Tuning a helical minibinder against a DUF4180 protein

The target was a DUF4180 domain-containing protein from Bacteroidota, possibly just one domain of it, and the binder was a helical miniprotein of 69 residues.

Target sequence: MEIQFEFYENGETKVAELLSRTLIHSAAEMLDIMMGAYYQGASSLIIHQGHLSGSFFDLKTGVAGDILQKFSTYRMRLAIIGKFDNFSSKSLADFIRESNKFGRINFCGNIEEARLALSK

Starting binder: MSRTEENIIELGQMFAMQMKVRMRSLERAKDDREKRIEVVEDILRLVERYSKPFAELFKELLKEIEEGN

Modelled complex:
């Protein structure tokens, strides 16, 4: 399994964008990807909504919370590019809003927004 | 402030953020007994998820203090 990234210089930080077409089902799978970027010197990771299984977006599974803890532990930030204006639940809408305020996991509409969020 | 202390604060902030989401869900369900039960059950799972990480970080901090750091 070979994970490929594209790297960006974002001021003094290095950002990795996941290029591989893989589906992430769990915090453990996300950790493997995050560590790949981390050991190549990135302090932030960009992924796309399509990289995440539906379990991430079902808050009661705990997947999103577990991923949040992993990123916090390694002082890594995450941006997820996708369409988040059509929420399936109010709890998910709340989580996205609060997560964007907190800044560890950021939900963005495009690469430019993702890079801006990760530069803060 | 030490890295361990920073980690404790971050963990607390993550817990508070997730609790806030659930408390809003509980308020939205104030006329729906079954939904309120479901939300409280989810809160219990959240508390359980955070209990060990908090304990481990405070044990780490205690060890640092005992070692004079």
């Amino acid at each position: 399994m070979e994970i490929q990234f594209e790297f960006y210089e974002n001021g003094e930080t290095k950002v990795a964008e996941l290029l591989s077409r893989t589906l992430i089902h769990s915090a453990a799978e996300m950790l493997d990807i995050m560590m790949g970027a981390y050991y190549q010197g990135a302090s932030s990771l960009i992924i796309h909504q399509g990289h995440l299984s539906g379990s991430f977006f079902d808050l009661k599974t705990g997947v999103a919370g577990d991923i949040l803890q992993k990123f916090s532990t390694y002082r890594m930030r995450l941006a997820i590019i996708g369409k988040f204006d059509n929420f399936s639940s109010k709890s998910l809408a709340d989580f996205i809003r609060e997560s964007n305020k907190f800044g560890r996991i950021n939900f963005c509409g495009n690469i430019e927004e993702a890079r801006l969020a990760l530069s803060k | 402030m030490s890295r361990t202390e920073e980690n404790i604060i971050e963990l607390g902030q993550m817990f508070a953020m997730q609790m806030k989401v659930r408390m809003r869900s509980l308020e939205r369900a104030k006329d729906d007994r079954e939904k309120r039960i479901e939300v409280v059950e989810d809160i219990l799972r959240l508390v359980e998820r955070y209990s060990k990480p908090f304990a481990e970080l405070f044990k780490e901090l205690l060890k640092e203090i005992e070692e004079g750091n």

The site was mostly helical. It included the target's hydrophobic Leu68, Phe95 and Phe102, polar Gln69, Ser72 and Ser91, and charged Asp66, Arg75, Asp94, Glu98 and Arg104. The binder's first helix made most of the contacts. All structures and binding effects here were computed, and none was tested experimentally. Each variant was compared with the parent sequence, meaning the best design up to that point.

Where E10D/V21Q/R28L was made, predicted affinity fell sharply, and the variant could not be placed reliably on the target. The binder's Glu10 had hydrogen bonded to the target's Ser72 and paired with Arg104, which a shorter aspartate might struggle to do. Gln21 put a polar group where valine had met the target's Phe95, and Leu28 could not replace arginine's salt bridge to Asp94. Any of these could have mattered.

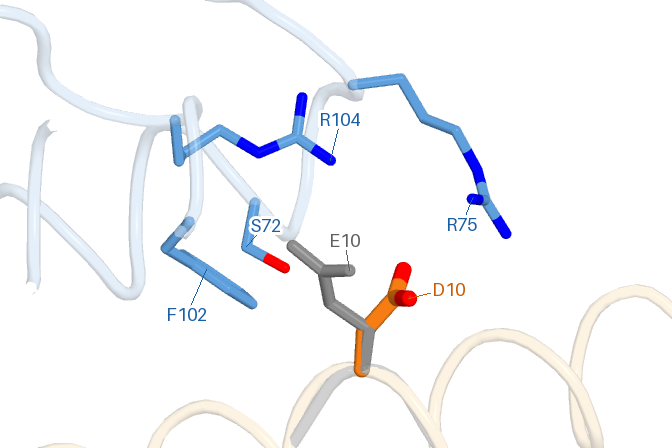
E10D overlaid on the parent's pose near target Ser72, Arg75, Phe102 and Arg104, with the old side chain gray, the new one orange and target residues blue. The close-ups each come from a single predicted structure, whose polar contacts are dashed; some don't hold up in repeat predictions, and the text doesn't count them.

Modeling of E10Q/M17L/R45L indicated impaired binding, again with no dependable pose. Glutamine kept the reach of the binder's Glu10 but lacked its charge, a plausible problem beside the target's Arg104. Met17 had rested on the target's Phe95 and Glu98, while Arg45, on the second helix, had only grazed Lys60.

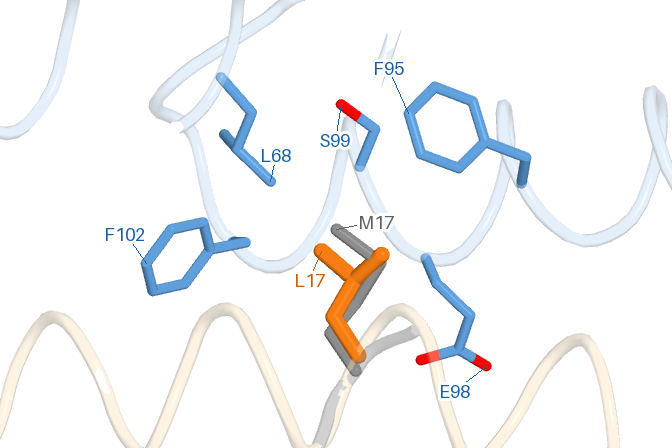
M17L with target Leu68, Phe95, Glu98, Ser99 and Phe102.

With E6L/E10P/M17F, binding dropped, per the model. The binder's larger Phe17 reached further, adding the target's Leu68, Ser99 and Phe102 to its contacts. However, Leu6 gave up the salt bridge to Arg75, and Pro10 lost the bonds to Ser72 and Arg104. Proline also tends to disrupt helices, so these costs may have hidden any benefit from the ring.

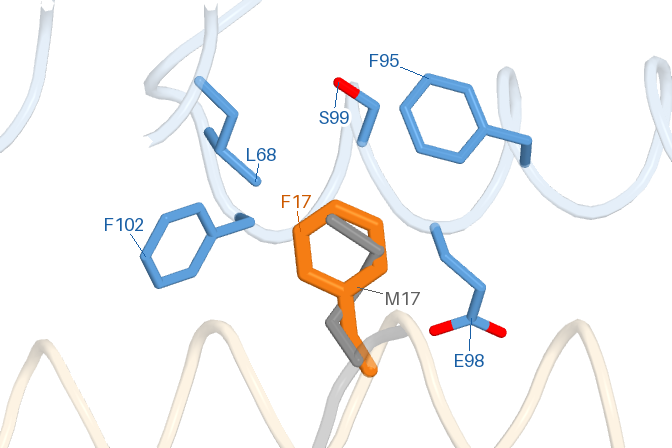
M17F with target Leu68, Phe95, Glu98, Ser99 and Phe102.

The E6N/Q18M/R45L variant was predicted to underperform the parent sequence. The binder's Met18 settled against the target's Leu68 and Phe95, which glutamine had only brushed, and Met17 gained Phe102. But neutral Asn6 could not form a salt bridge with Arg75, and Leu45 lost touch with the target. Extra hydrophobic contact apparently did not make up for the lost charges.

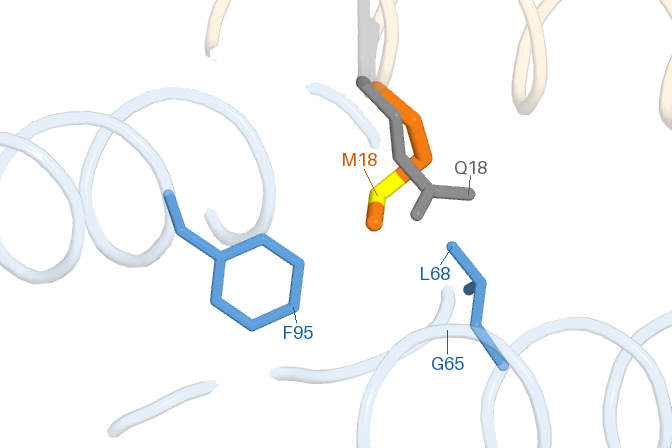
Q18M with target Gly65, Leu68 and Phe95.

Next came E6R/R22M/Y50W, which weakened modeled binding. The binder's Trp50 covered the target's Gly65 as well as Gln69, and some contacts appeared elsewhere, while Met22 lost arginine's faint touch on Leu59. Arg6 now put a positive charge beside the target's Arg75, and the hydrogen bond from the binder's Asn7 to that residue disappeared. Turning attraction into repulsion was a likely cost.

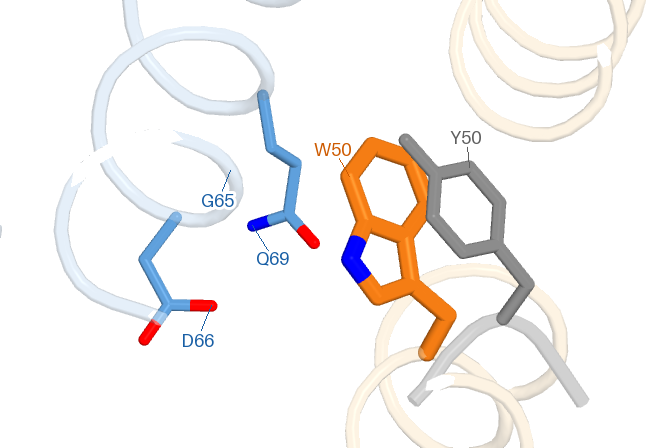
Y50W with target Gly65, Asp66 and Gln69.

With V21T/Y50A in place, predicted affinity plunged and no convincing complex emerged. The binder's Val21 had nestled among the target's Ser91, Asp94, Phe95 and Glu98. Threonine has nearly the same shape, but its hydroxyl may have been costly to bury there. Ala50 also removed the ring that had leaned on the target's Gln69, so the blame could not be assigned.

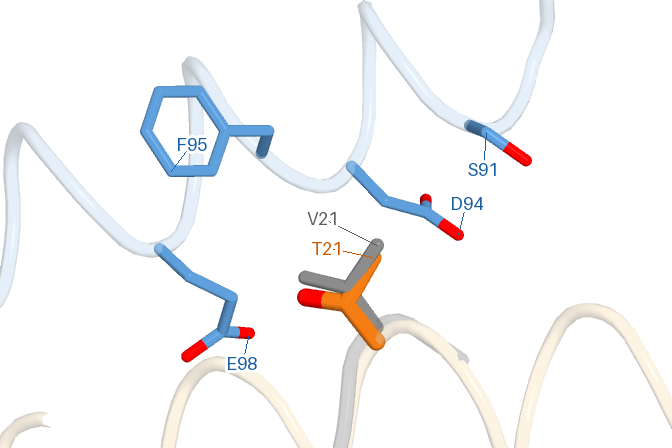
V21T overlaid on the parent's pose, with target Ser91, Asp94, Phe95 and Glu98.

The calculation for N7W/Q13A/V21Y gave severely impaired binding and left the pose uncertain. Tyrosine was probably too bulky for the space the binder's Val21 had filled. The other edits removed the side chains that had hydrogen bonded to the target's Arg75 (Asn7) and rested on Phe102 (Gln13).

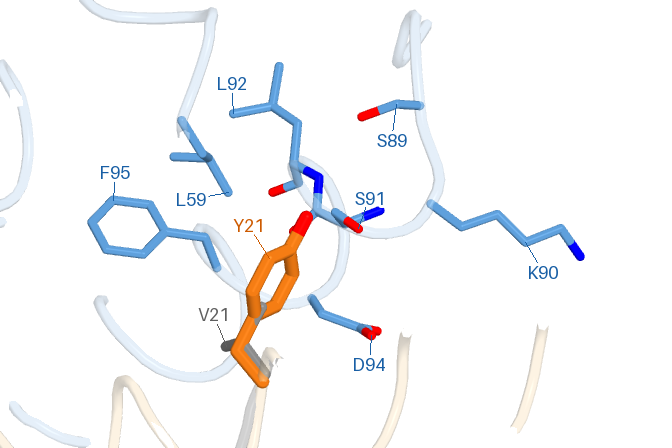
V21Y overlaid on the parent's pose, with target residues including Ser91, Asp94 and Phe95.

When M14T/V21H was tried, modeled binding dropped steeply, with no trustworthy placement. The binder's Met14 had spanned the target's Leu68, Gln69, Ser72 and Phe102, and threonine offered much less hydrophobic surface. His21 was both larger and more polar than valine. Every replacement of Val21 had now accompanied a heavy loss, though always alongside other edits.

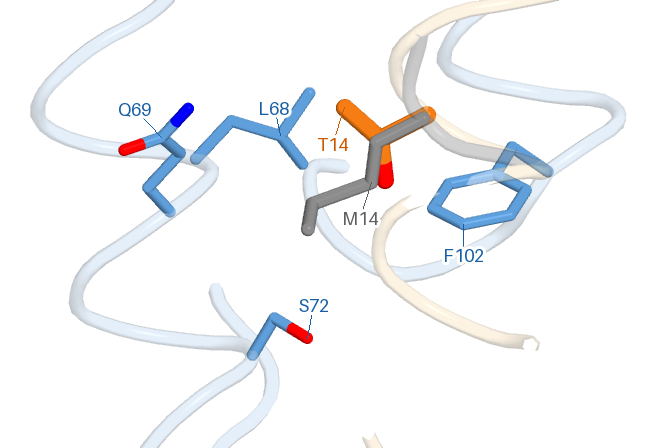
M14T overlaid on the parent's pose, with target Leu68, Gln69, Ser72 and Phe102.

M14I/L44I outperformed the parent sequence by a wide margin in the predictions, and both edits were carried forward. The binder's Ile14 kept the target's Leu68, Gln69 and Phe102 but let go of Ser72. Nearby, Leu11 gained contact with Gln69, while Val21 lost Glu98. Isoleucine is hydrophobic like methionine but less flexible, and may have fitted this patch more snugly. Position 44 had no consistent target contact either way, although an effect within the binder remained possible.

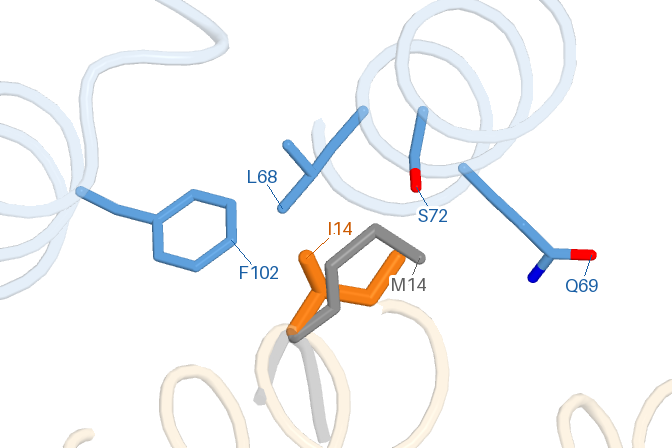
M14I with target Leu68, Gln69, Ser72 and Phe102.

N7E/Q13L/K20R followed, and it impaired predicted binding. The binder's Glu7 lost asparagine's hydrogen bond to the target's Arg75 and formed no salt bridge, despite its complementary charge. Leu13 still lay on Phe102. Arg20 kept the salt bridge to Glu98 but not lysine's close packing against it, which may have contributed.

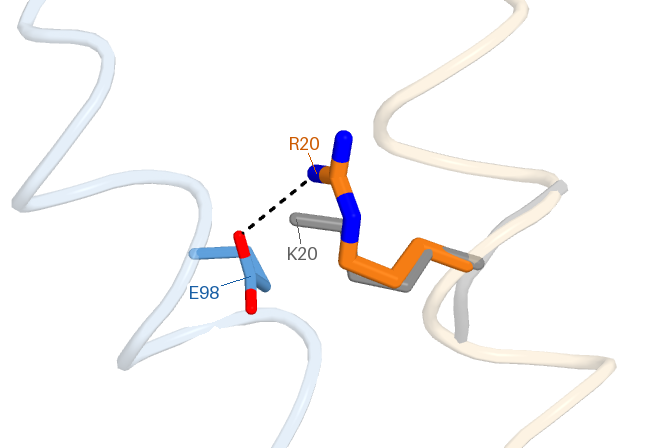
K20R with target Glu98.

Where S25A/E38D/E48K was made, predicted affinity climbed, and this became the parent sequence. The binder's Ala25 gave up a hydrogen bond to the target's Ser91, and the salt bridge to Asp94 passed from the binder's Arg28 to Arg24. Neither Asp38 nor Lys48 engaged the target. The contacts did not explain the gain, though alanine's preference for helices might have helped.

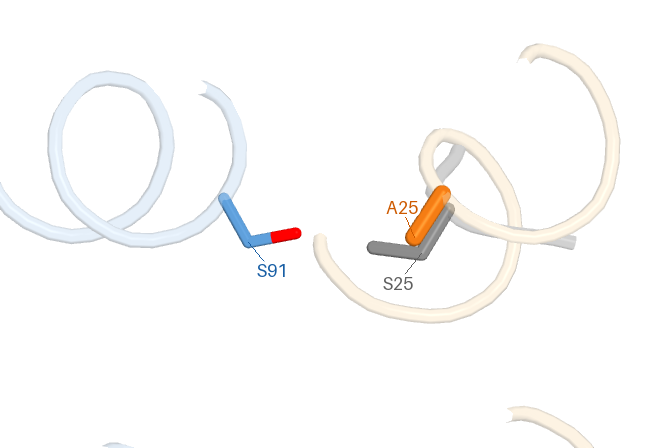
S25A with target Ser91.

Model output for I14L/D38E/R45E showed much poorer binding. The binder's Leu14 held the target's Leu68 and Phe102 but lost Gln69, and position 38 remained out of contact. Glu45 reversed a charge on the second helix and no longer brushed the target's Lys60. These small contact changes did not readily account for so large a drop.

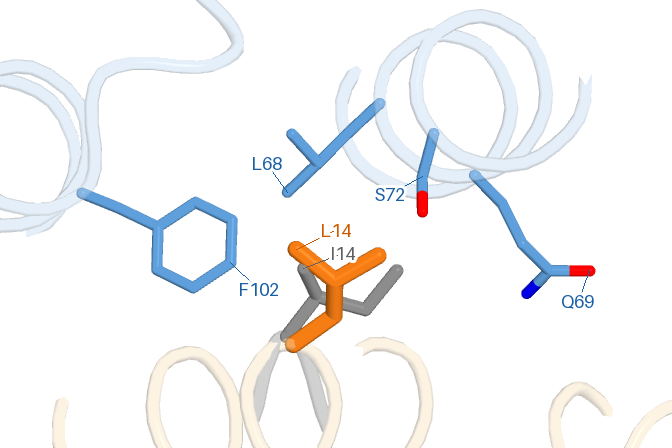
I14L with target Leu68, Gln69, Ser72 and Phe102.

With I14L/Q18E/I44L, binding held about steady, per the model, and the parent sequence stayed. The binder's Leu14 again lost the target's Gln69, Glu18 only skimmed Gly65, and Arg49 gained Gly62. Position 44 still made no contact. Leucine at 14 was therefore tolerable in this company, suggesting that the previous drop involved Glu45 or Glu38, or that the edits here compensated.

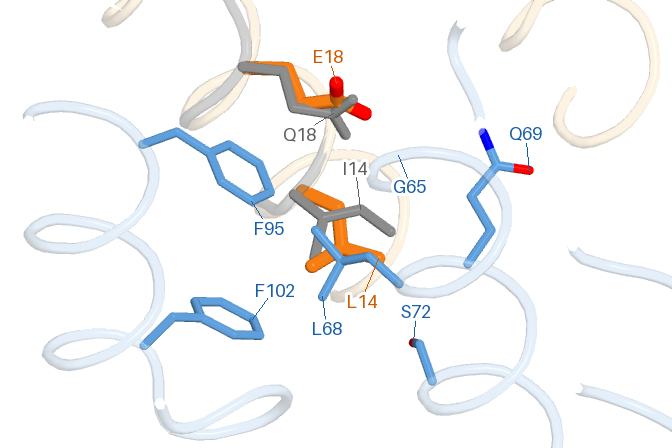
I14L/Q18E with target Gly65, Leu68, Gln69, Ser72, Phe95 and Phe102.

M17L/Q18E/R33H was predicted to outperform the parent sequence and replaced it. The binder's Leu17 added the target's Phe102 while keeping Phe95 and Glu98, a sensible hydrophobic fit between aromatic rings. Glu18 withdrew from Leu68 and Phe95, and His33 made no contact. The binder's Arg28 took back the Asp94 salt bridge from Arg24, and Arg49 gained Gly62. Leu17 was a plausible contributor, though it had not rescued the earlier variant carrying E10Q and R45L.

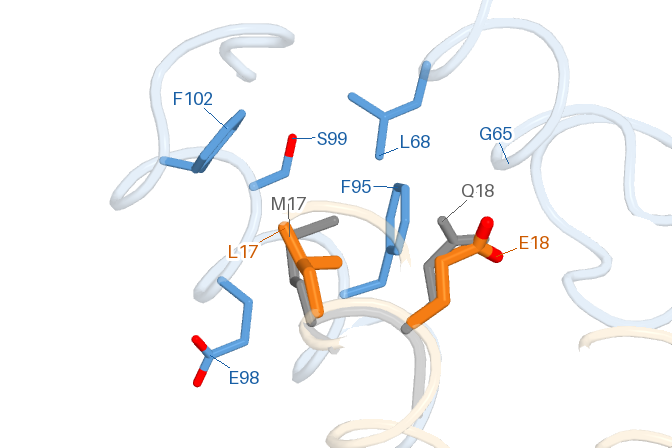
M17L/Q18E with target Gly65, Leu68, Phe95, Glu98, Ser99 and Phe102.

Then came I14T/R28Y/R45Q, which greatly weakened modeled binding. The binder's Thr14 lost the target's Gln69 and brought a hydroxyl to the patch at Leu68 and Phe102. Tyr28 still leaned on Lys90, but lost the Ser91 bond and offered Asp94 only a hydrogen bond in place of a salt bridge. The link from the binder's Glu6 to Arg75 also vanished, as did the light contact at position 45. Small packing gains by Leu17 and Glu18 apparently could not compensate.

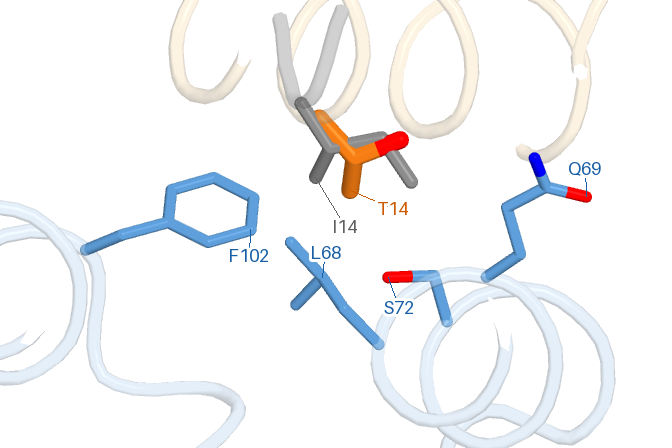
I14T with target Leu68, Gln69, Ser72 and Phe102.

Where L11F/I14Q was made, predicted affinity fell a long way. The binder's Phe11 touched the target's Gln69 as leucine had. Gln14 gained a hydrogen bond to Ser72 but lost Gln69 and set a polar amide against Leu68 and Phe102. As with threonine, polarity seemed a poor match here, although the bulkier Phe11 may have shared the blame.

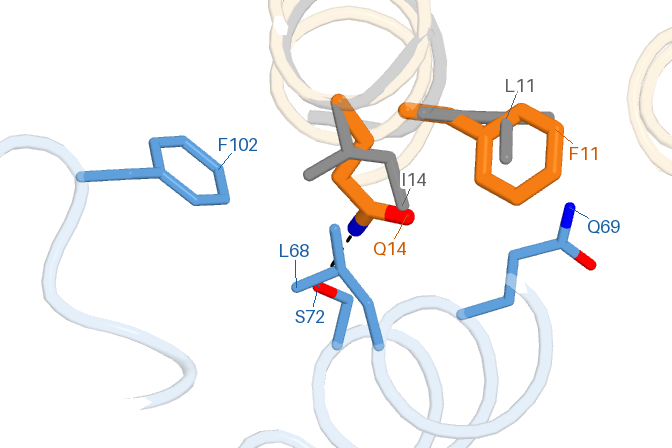
L11F/I14Q with target Leu68, Gln69, Ser72 and Phe102.

The calculation for R3I/N7E/R24K showed essentially unaltered binding, so the parent sequence was kept. The binder's Ile3 removed both a contact and a charge repulsion with the target's Arg75, while Glu7 lost the hydrogen bond to it, effects that may have canceled. Lys24 behaved like arginine, pairing with the target's Glu98 while sitting near the like-charged Arg97.

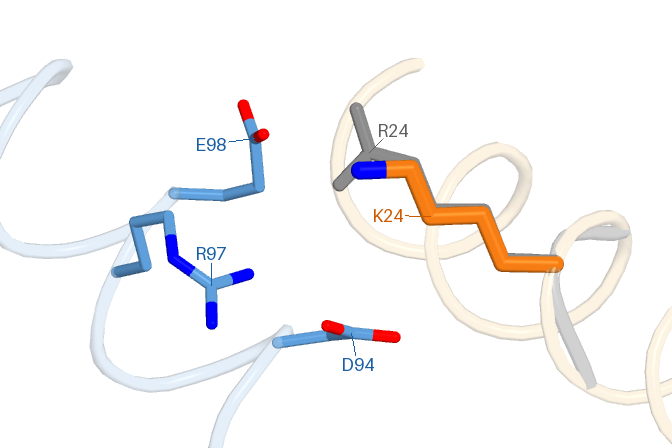
R24K with target Asp94, Arg97 and Glu98.

The best design overall combined M14I/L44I, S25A/E38D/E48K and M17L/Q18E/R33H. It was predicted to bind far better than the starting binder, with a confidently modeled interface.

Final binder: MSRTEENIIELGQIFALEMKVRMRALERAKDDHEKRIDVVEDIIRLVKRYSKPFAELFKELLKEIEEGN

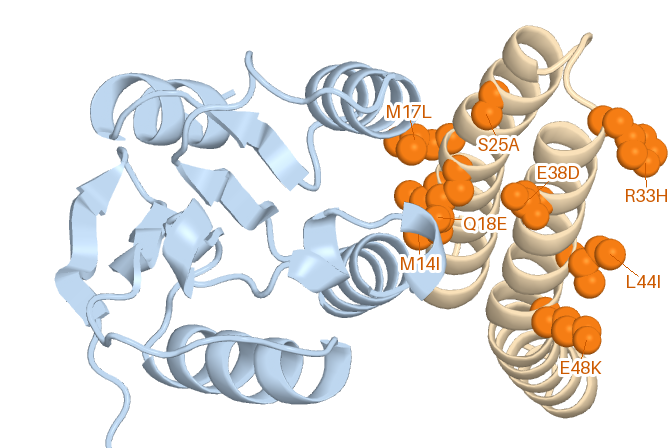
The final complex, with the target pale blue, the binder pale orange and side chains that differ from the start as orange spheres.

For this target, the predictions favored an aliphatic stripe along the binder's first helix: isoleucine at 14 against the target's Leu68, Gln69 and Phe102, leucine at 17 against Phe95 and Phe102, and compact valine at 21 against Ser91, Asp94 and Phe95. Around it they favored complementary charges, with binder Glu6 facing Arg75, Glu10 facing Arg104, Lys20 and a basic residue at 24 facing Glu98, and Arg28 facing Asp94. On the second helix, the binder's Arg49 paired with Asp66 and Tyr50 rested on Gln69.

The changes to avoid were polar residues at 14, polar or bulky ones at 21, and loss of the charges at 6, 10 and 28. Every variant replacing Arg45 also fared worse, despite its marginal contact. Because edits always came in groups, these preferences remained inferences, but extra packing repeatedly failed to rescue variants that had given up salt bridges.